# Substitutions in a minibinder against a DUF4194 domain-containing protein

The target is a DUF4194 domain-containing protein.

Target sequence: MIERLNQITLNDFIELSCGNYACLLSDREFVSESTLKEIASKLLIEYRSIVNPSNMKAMVMDKEDMLKERAKLLSLRICQTLVSLGFYDDVRQVLEQLNVDSRNMSDEQVTSKIDYLLHSAIFEQKRNEERRSEEHKGNKVTPEQIRSSFDAEIAFLMTFFKMSIDSRVINAAVYANIVHQADVEISFRKRST

Starting binder: MTKEDAKELLAKLEEAASYDPEFAHNPDHPEYIAMQVARLIIADEDGTLTFDAALLKYLEENS

All structures and binding outcomes here are computed predictions, not measurements.

## Round 1: lysine 12 to arginine, alanine 16 to isoleucine, alanine 17 to serine, leucine 49 to methionine

In binder helix 1, Lys12 rests against target Leu85 and Phe87 and hydrogen-bonds to the Leu85 backbone. The other three make no steady contact.

Against the target, these substitutions are predicted to make for an essentially unchanged binder, so the start remains the current lead. Arg12 keeps both interactions with Leu85, which Ile16 only grazes. Ser17 and Met49 stay off the interface, so probably too little changes to matter.

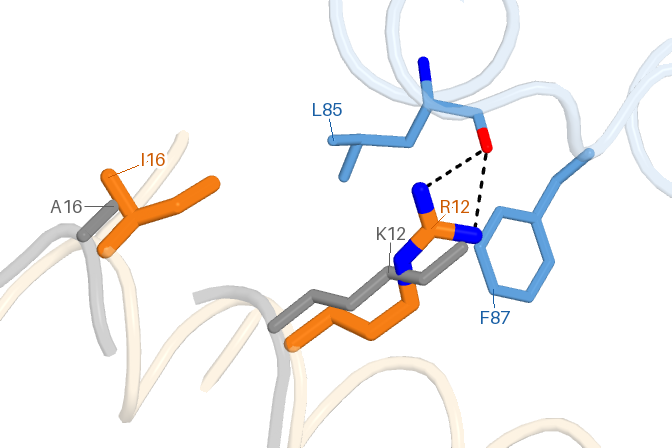
Lysine 12 to arginine and alanine 16 to isoleucine, with old side chains gray, new ones orange, and target Leu85 and Phe87 blue. In every panel, a dashed line is a polar contact in that particular model; the discussion ignores those that don't recur across predictions.

## Round 2: glutamate 8 to methionine, alanine 34 to phenylalanine, aspartate 52 to leucine, leucine 55 to arginine

Binder Glu8 touches target Phe87, and Ala34 meets target Ile78. In helix 4, Asp52 brushes target Val94 and Gln97, while Leu55 covers target Ala71, Leu74 and Ser75.

Our model suggests that this set severely hinders recognition of the target, and it is dropped. No reliable binding arrangement emerges. Arginine may bring charge onto a largely nonpolar patch, and phenylalanine may overfill alanine's space.

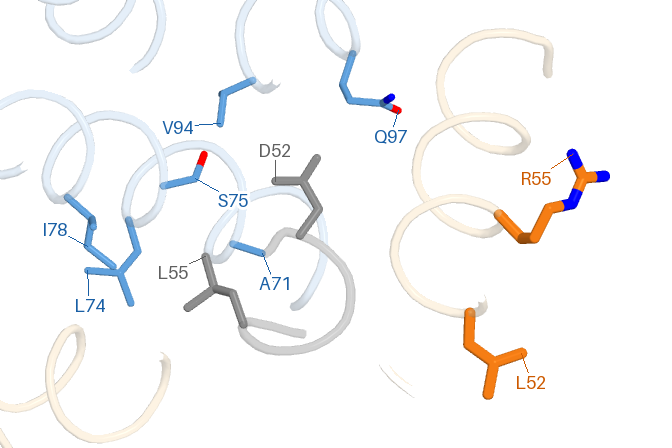
Aspartate 52 to leucine and leucine 55 to arginine, overlaid on the earlier pose near target Ala71, Leu74 and Val94.

## Round 3: alanine 16 to proline, lysine 57 to glutamate

Neither Ala16, in binder helix 1, nor Lys57, in helix 4, steadily touches the target.

Predicted affinity after these substitutions: improved. Both enter the current lead, though neither new residue makes steady contact. Elsewhere, binder Lys12 gains a salt bridge to target Asp90, which binder Leu9 now touches. Binder Asp5 trades its like-charge approach to Asp90 for a hydrogen bond to target Gln93, while binder Met1 and Glu8 lose packing. The benefit looks indirect, perhaps a shift of helix 1 that pairs charges better.

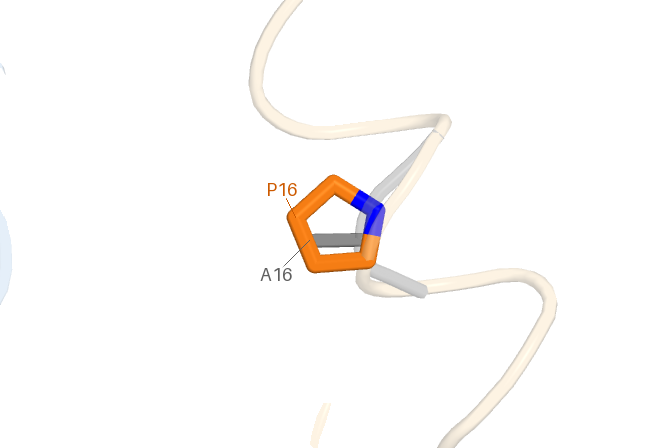
Alanine 16 to proline, with the old binder overlaid on the new pose and no target residue close enough to draw.

## Round 4: proline 30 to glutamate, serine 63 to leucine

Pro30, in binder helix 3, sits against target Arg77 and Ile78. The terminal Ser63 skims target Leu67 and Arg70.

Against the target, this pair is expected to make for a far worse binder, and is discarded. The model cannot place the variant with confidence. Glutamate could in principle pair with Arg77, but proline's compact, rigid ring may suit this spot better.

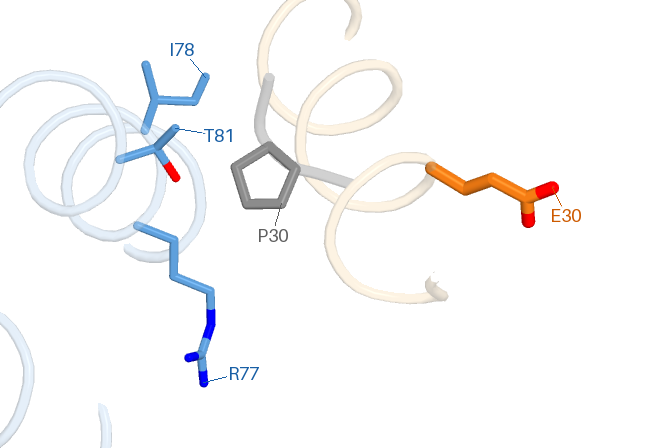
Proline 30 to glutamate, overlaid on the earlier pose beside target Arg77, Ile78 and Thr81.

## Round 5: leucine 9 to glutamate, aspartate 52 to valine, leucines 55 and 56 to lysine

Binder Leu9 touches target Asp90, and Asp52 shares a backbone hydrogen bond with target Gln97. Leu55 and Leu56 lie along the target helix from Leu67 to Ser75.

Our model suggests that these substitutions greatly hinder recognition, so the current lead stands. The complex becomes uncertain. Glu9 would plausibly repel Asp90, and the lysines would replace hydrophobic packing with positive charge near target Lys68.

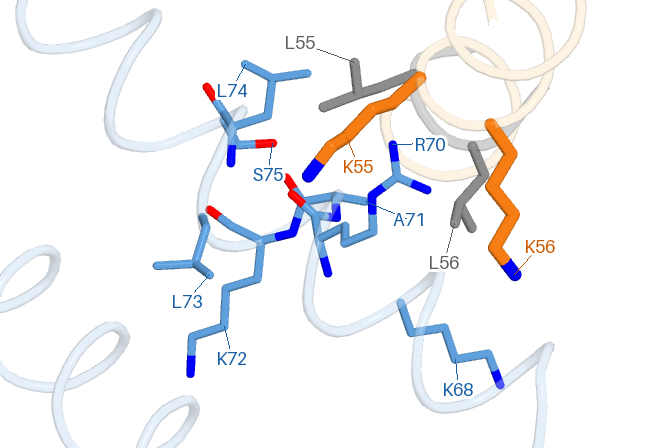
Leucines 55 and 56 to lysine, overlaid on the earlier pose near target Lys68, Ala71 and Leu74.

## Round 6: threonine 2 to asparagine, aspartate 5 to leucine, leucine 9 to aspartate, leucine 55 to threonine

Binder Thr2 has no steady partner, Asp5 hydrogen-bonds to target Gln93, and Leu9 meets target Asp90. Leu55 covers target Ala71, Leu74 and Ser75.

Computed affinity after this set: sharply reduced, and nothing is kept. The binder sits differently, with none of the new residues in steady contact. Swapping two interface leucines for smaller, polar residues may loosen helices 1 and 4 together.

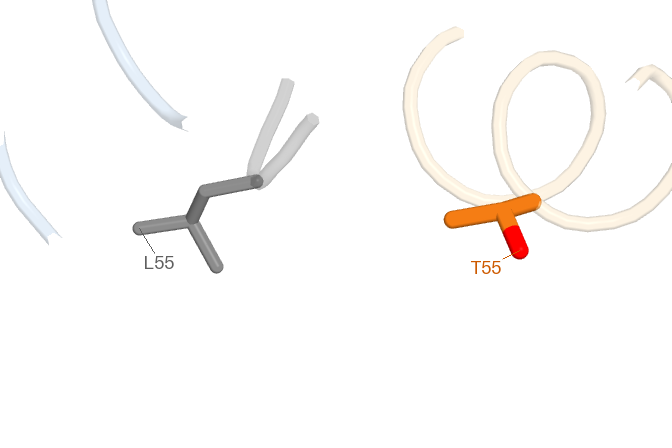
Leucine 55 to threonine, with the old binder overlaid on the new pose and no target residue within drawing range.

## Round 7: leucine 13 to valine, leucine 59 to lysine

Leu13, in binder helix 1, leans on target Phe87. Leu59, in helix 4, nestles among target Arg70, Ala71 and Leu74.

Against the target, the pair makes for a much worse binder in the model, and is rejected. No dependable placement is found. Lysine probably fits poorly between a positive arginine and nonpolar neighbours, while valine may fall short of Phe87.

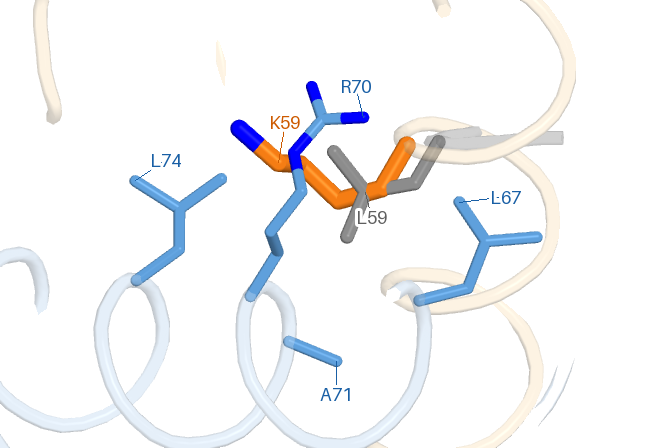
Leucine 59 to lysine, overlaid on the earlier pose among target Leu67, Arg70, Ala71 and Leu74.

## Round 8: aspartate 5 to glutamate, leucine 59 to alanine

Binder Asp5 hydrogen-bonds to target Gln93, and Leu59 contacts target Arg70, Ala71 and Leu74.

Our model suggests that these substitutions strongly hinder recognition, and neither is retained. Glu5 only grazes Gln93, and Ala59 makes just a backbone hydrogen bond with Arg70. Binder Ile33 and Leu55 also lose target Leu74 and Ala71, respectively. Leucine's bulk at position 59 may support the surrounding packing, though the two effects are not separated.

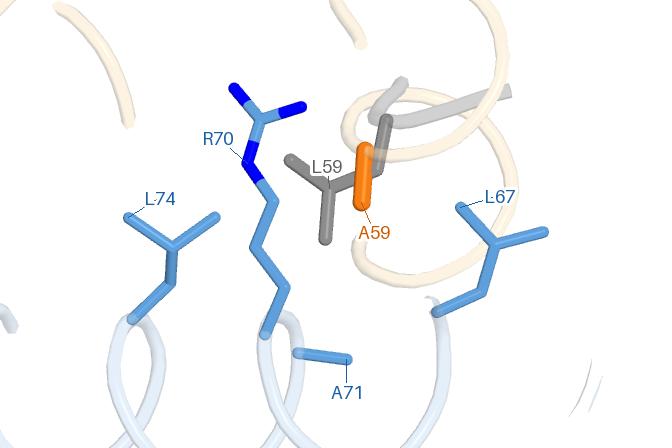
Leucine 59 to alanine beside target Leu67, Arg70, Ala71 and Leu74.

## Round 9: leucine 9 to lysine, phenylalanine 51 to leucine

Binder Leu9 adjoins target Asp90. Phe51, in helix 4, presses against target Ile78 and Val94 and shares a backbone hydrogen bond with target Gln97.

Predicted affinity after this pair: greatly reduced, leaving the current lead in place. No trustworthy complex results, although lysine might have paired with Asp90. Lost hydrophobic surface at either position is a plausible cause.

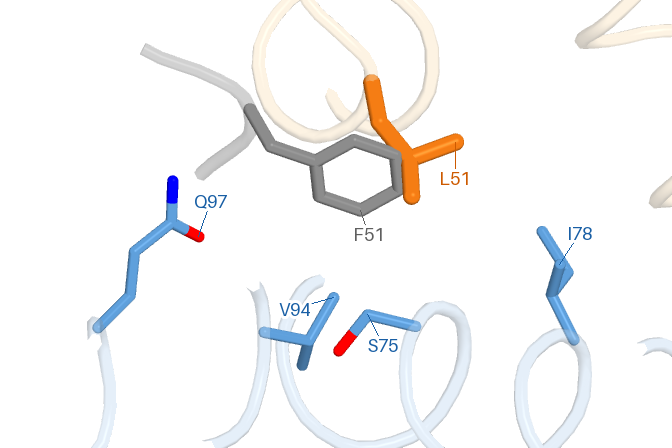
Phenylalanine 51 to leucine near target Ser75, Ile78, Val94 and Gln97.

## Round 10: methionine 1 to serine, aspartate 5 to leucine

Binder Met1 lightly touches target Asp90, Gln93 and Gln97, and Asp5 hydrogen-bonds to that same Gln93.

Against the target, these substitutions are predicted to make for a far worse binder, and are set aside. Ser1 has no steady contact, while Leu5 lies against Asp90 and Gln93. Binder Thr2 gains a hydrogen bond to Gln97 as Asp52 loses one, and Leu9 reaches target Leu82. Binder Glu8 now approaches Asp90, suggesting repulsion, but these mixed changes do not fully explain so large a drop.

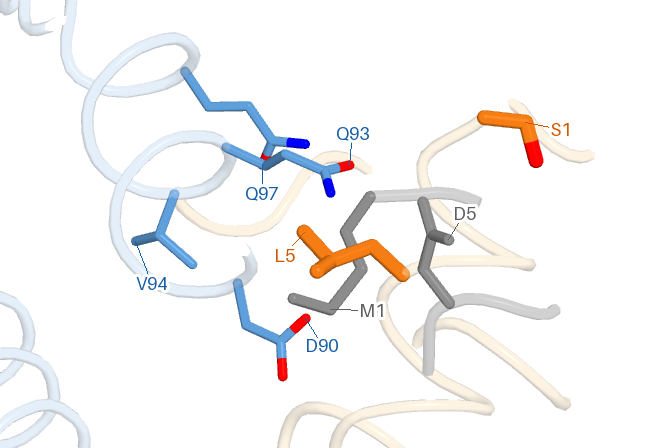
Methionine 1 to serine and aspartate 5 to leucine near target Asp90, Gln93 and Gln97.

## Round 11: isoleucine 33 to glutamate, phenylalanine 51 to valine

Ile33, in binder helix 3, contacts target Leu74 and Ile78, while Phe51 spans target Ile78 and Val94.

Our model suggests that this pair badly hinders recognition, so it is dropped. The binder's position is unresolved. Adding a charge and shrinking a side chain likely break up the hydrophobic cluster around Ile78.

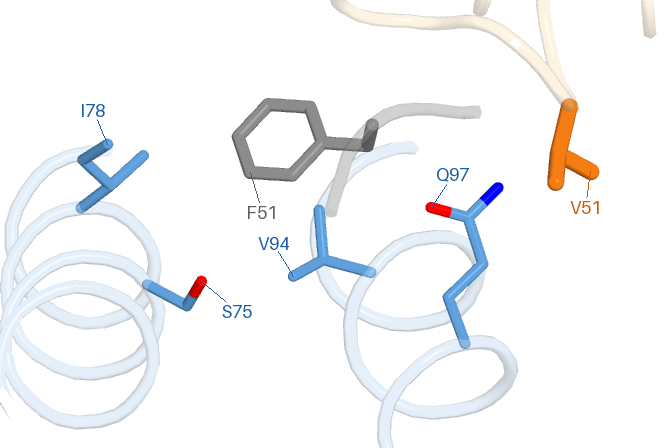
Phenylalanine 51 to valine, overlaid on the earlier pose near target Ile78 and Val94.

## Round 12: leucine 9 to glutamine, lysine 12 to serine

Both binder residues meet target Asp90, Leu9 by packing and Lys12 by a salt bridge. Lys12 also lies against target Phe87.

Modelled affinity after these substitutions: much reduced, and the current lead holds. No convincing arrangement appears. Serine cannot form the salt bridge and glutamine is more polar than leucine, so helix 1 probably loses its grip.

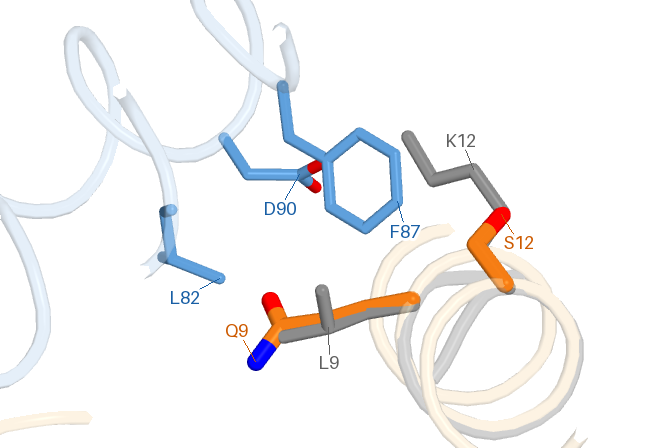
Leucine 9 to glutamine and lysine 12 to serine, overlaid on the earlier pose near target Leu82, Phe87 and Asp90.

## Round 13: methionine 1 to glutamate, isoleucine 33 to methionine

Binder Met1 skims target Asp90, Gln93 and Gln97, and Ile33 rests on target Leu74 and Ile78.

Against the target, this pair is expected to make for a much worse binder, and is not kept. The model settles on no clear placement. Glu1 may repel Asp90, or flexible methionine may fit less snugly than branched isoleucine.

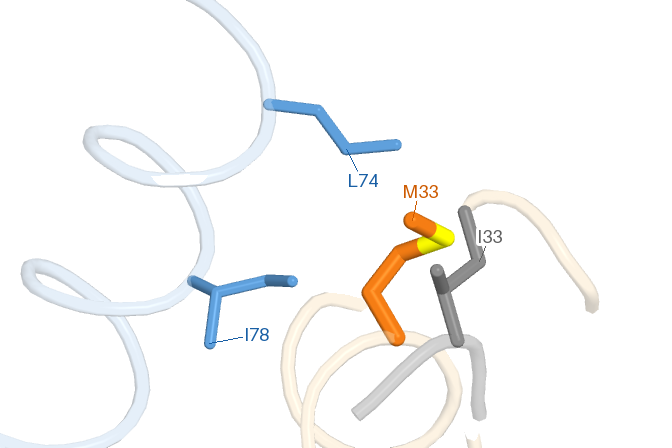
Isoleucine 33 to methionine, overlaid on the earlier pose beside target Leu74 and Ile78.

## Round 14: leucine 9 to phenylalanine, phenylalanine 23 to methionine, glutamate 31 to alanine, phenylalanine 51 to tryptophan

Binder Leu9 touches target Asp90, and Phe51 engages target Ile78, Val94 and Gln97. Phe23 and Glu31 only brush target Leu85 and Thr81, respectively.

Our model suggests that this set enhances recognition, and all four join the current lead. Phe9 reaches target Leu82 as well as Asp90. Trp51 keeps the packing against Ile78 and Val94 and hydrogen-bonds to target Ser75 instead of Gln97. Met23 and Ala31 remain marginal, and binder Asp5 loses its hydrogen bond to target Gln93. The larger aromatics plausibly fill the interface better, with tryptophan's ring NH offering a hydrogen-bond donor, but no substitution is tested alone.

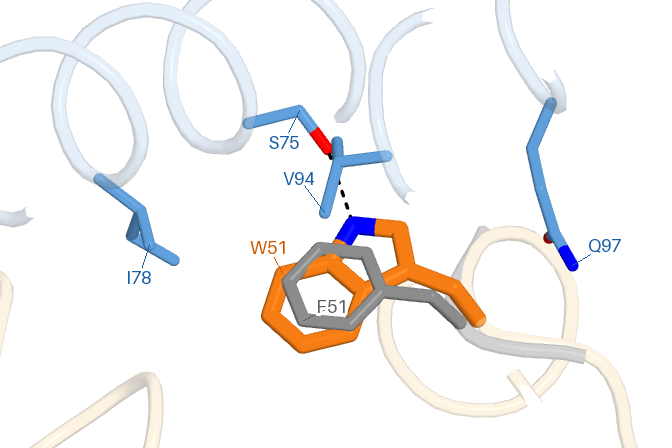
Phenylalanine 51 to tryptophan among target Ser75, Ile78, Val94 and Gln97.

## Round 15: leucine 13 to isoleucine, leucine 59 to lysine

Binder Leu13 touches target Phe87, and Leu59 sits among target Leu67, Arg70, Ala71 and Leu74.

Predicted affinity after this pair: steeply reduced, so both are discarded. The complex cannot be modelled reliably. As in round 7, lysine in a mostly nonpolar site is the likelier cause, although position 13 changes both times.

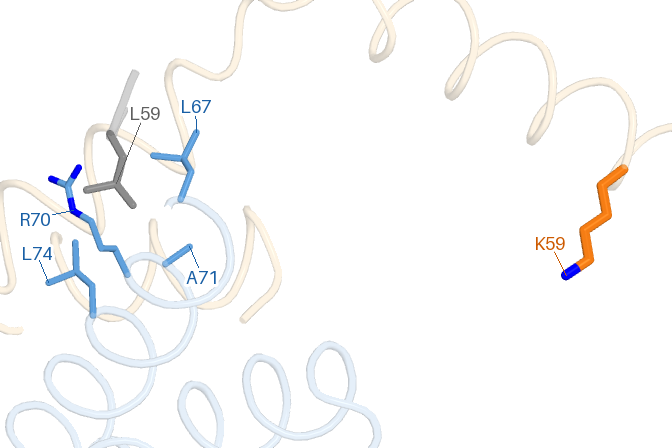
Leucine 59 to lysine, overlaid on the earlier pose near target Leu67, Arg70, Ala71 and Leu74.

## What the predictions favor

The best design comes from round 14 and carries Phe9, Pro16, Met23, Ala31, Trp51 and Glu57. It is predicted to bind far better than the start, with a confidently modelled interface.

Final binder: MTKEDAKEFLAKLEEPASYDPEMAHNPDHPAYIAMQVARLIIADEDGTLTWDAALLEYLEENS

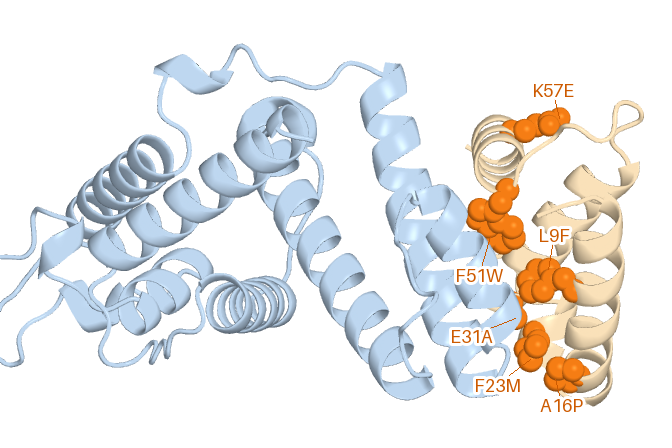
The final complex, with the target pale blue, the binder pale orange, and side chains that differ from the start as orange spheres.

The predictions favor hydrophobic cover along the target helix from Leu67 to Ile78, supplied by binder Leu55, Leu56, Leu59, Ile33 and the compact Pro30 and Ala34. At binder position 51 they favor a large aromatic that spans target Ile78 and Val94 and can hydrogen-bond to target Ser75. In binder helix 1, the preferred combination is a bulky nonpolar residue at 9 against target Leu82, leucine at 13 against target Phe87, and lysine at 12 paired with target Asp90.

Variants fare poorly in the model when they put charge into these hydrophobic contacts, shrink binder positions 51, 55 or 59, or bring acidic side chains toward target Asp90. Because every round combines substitutions, each single-position preference remains an inference.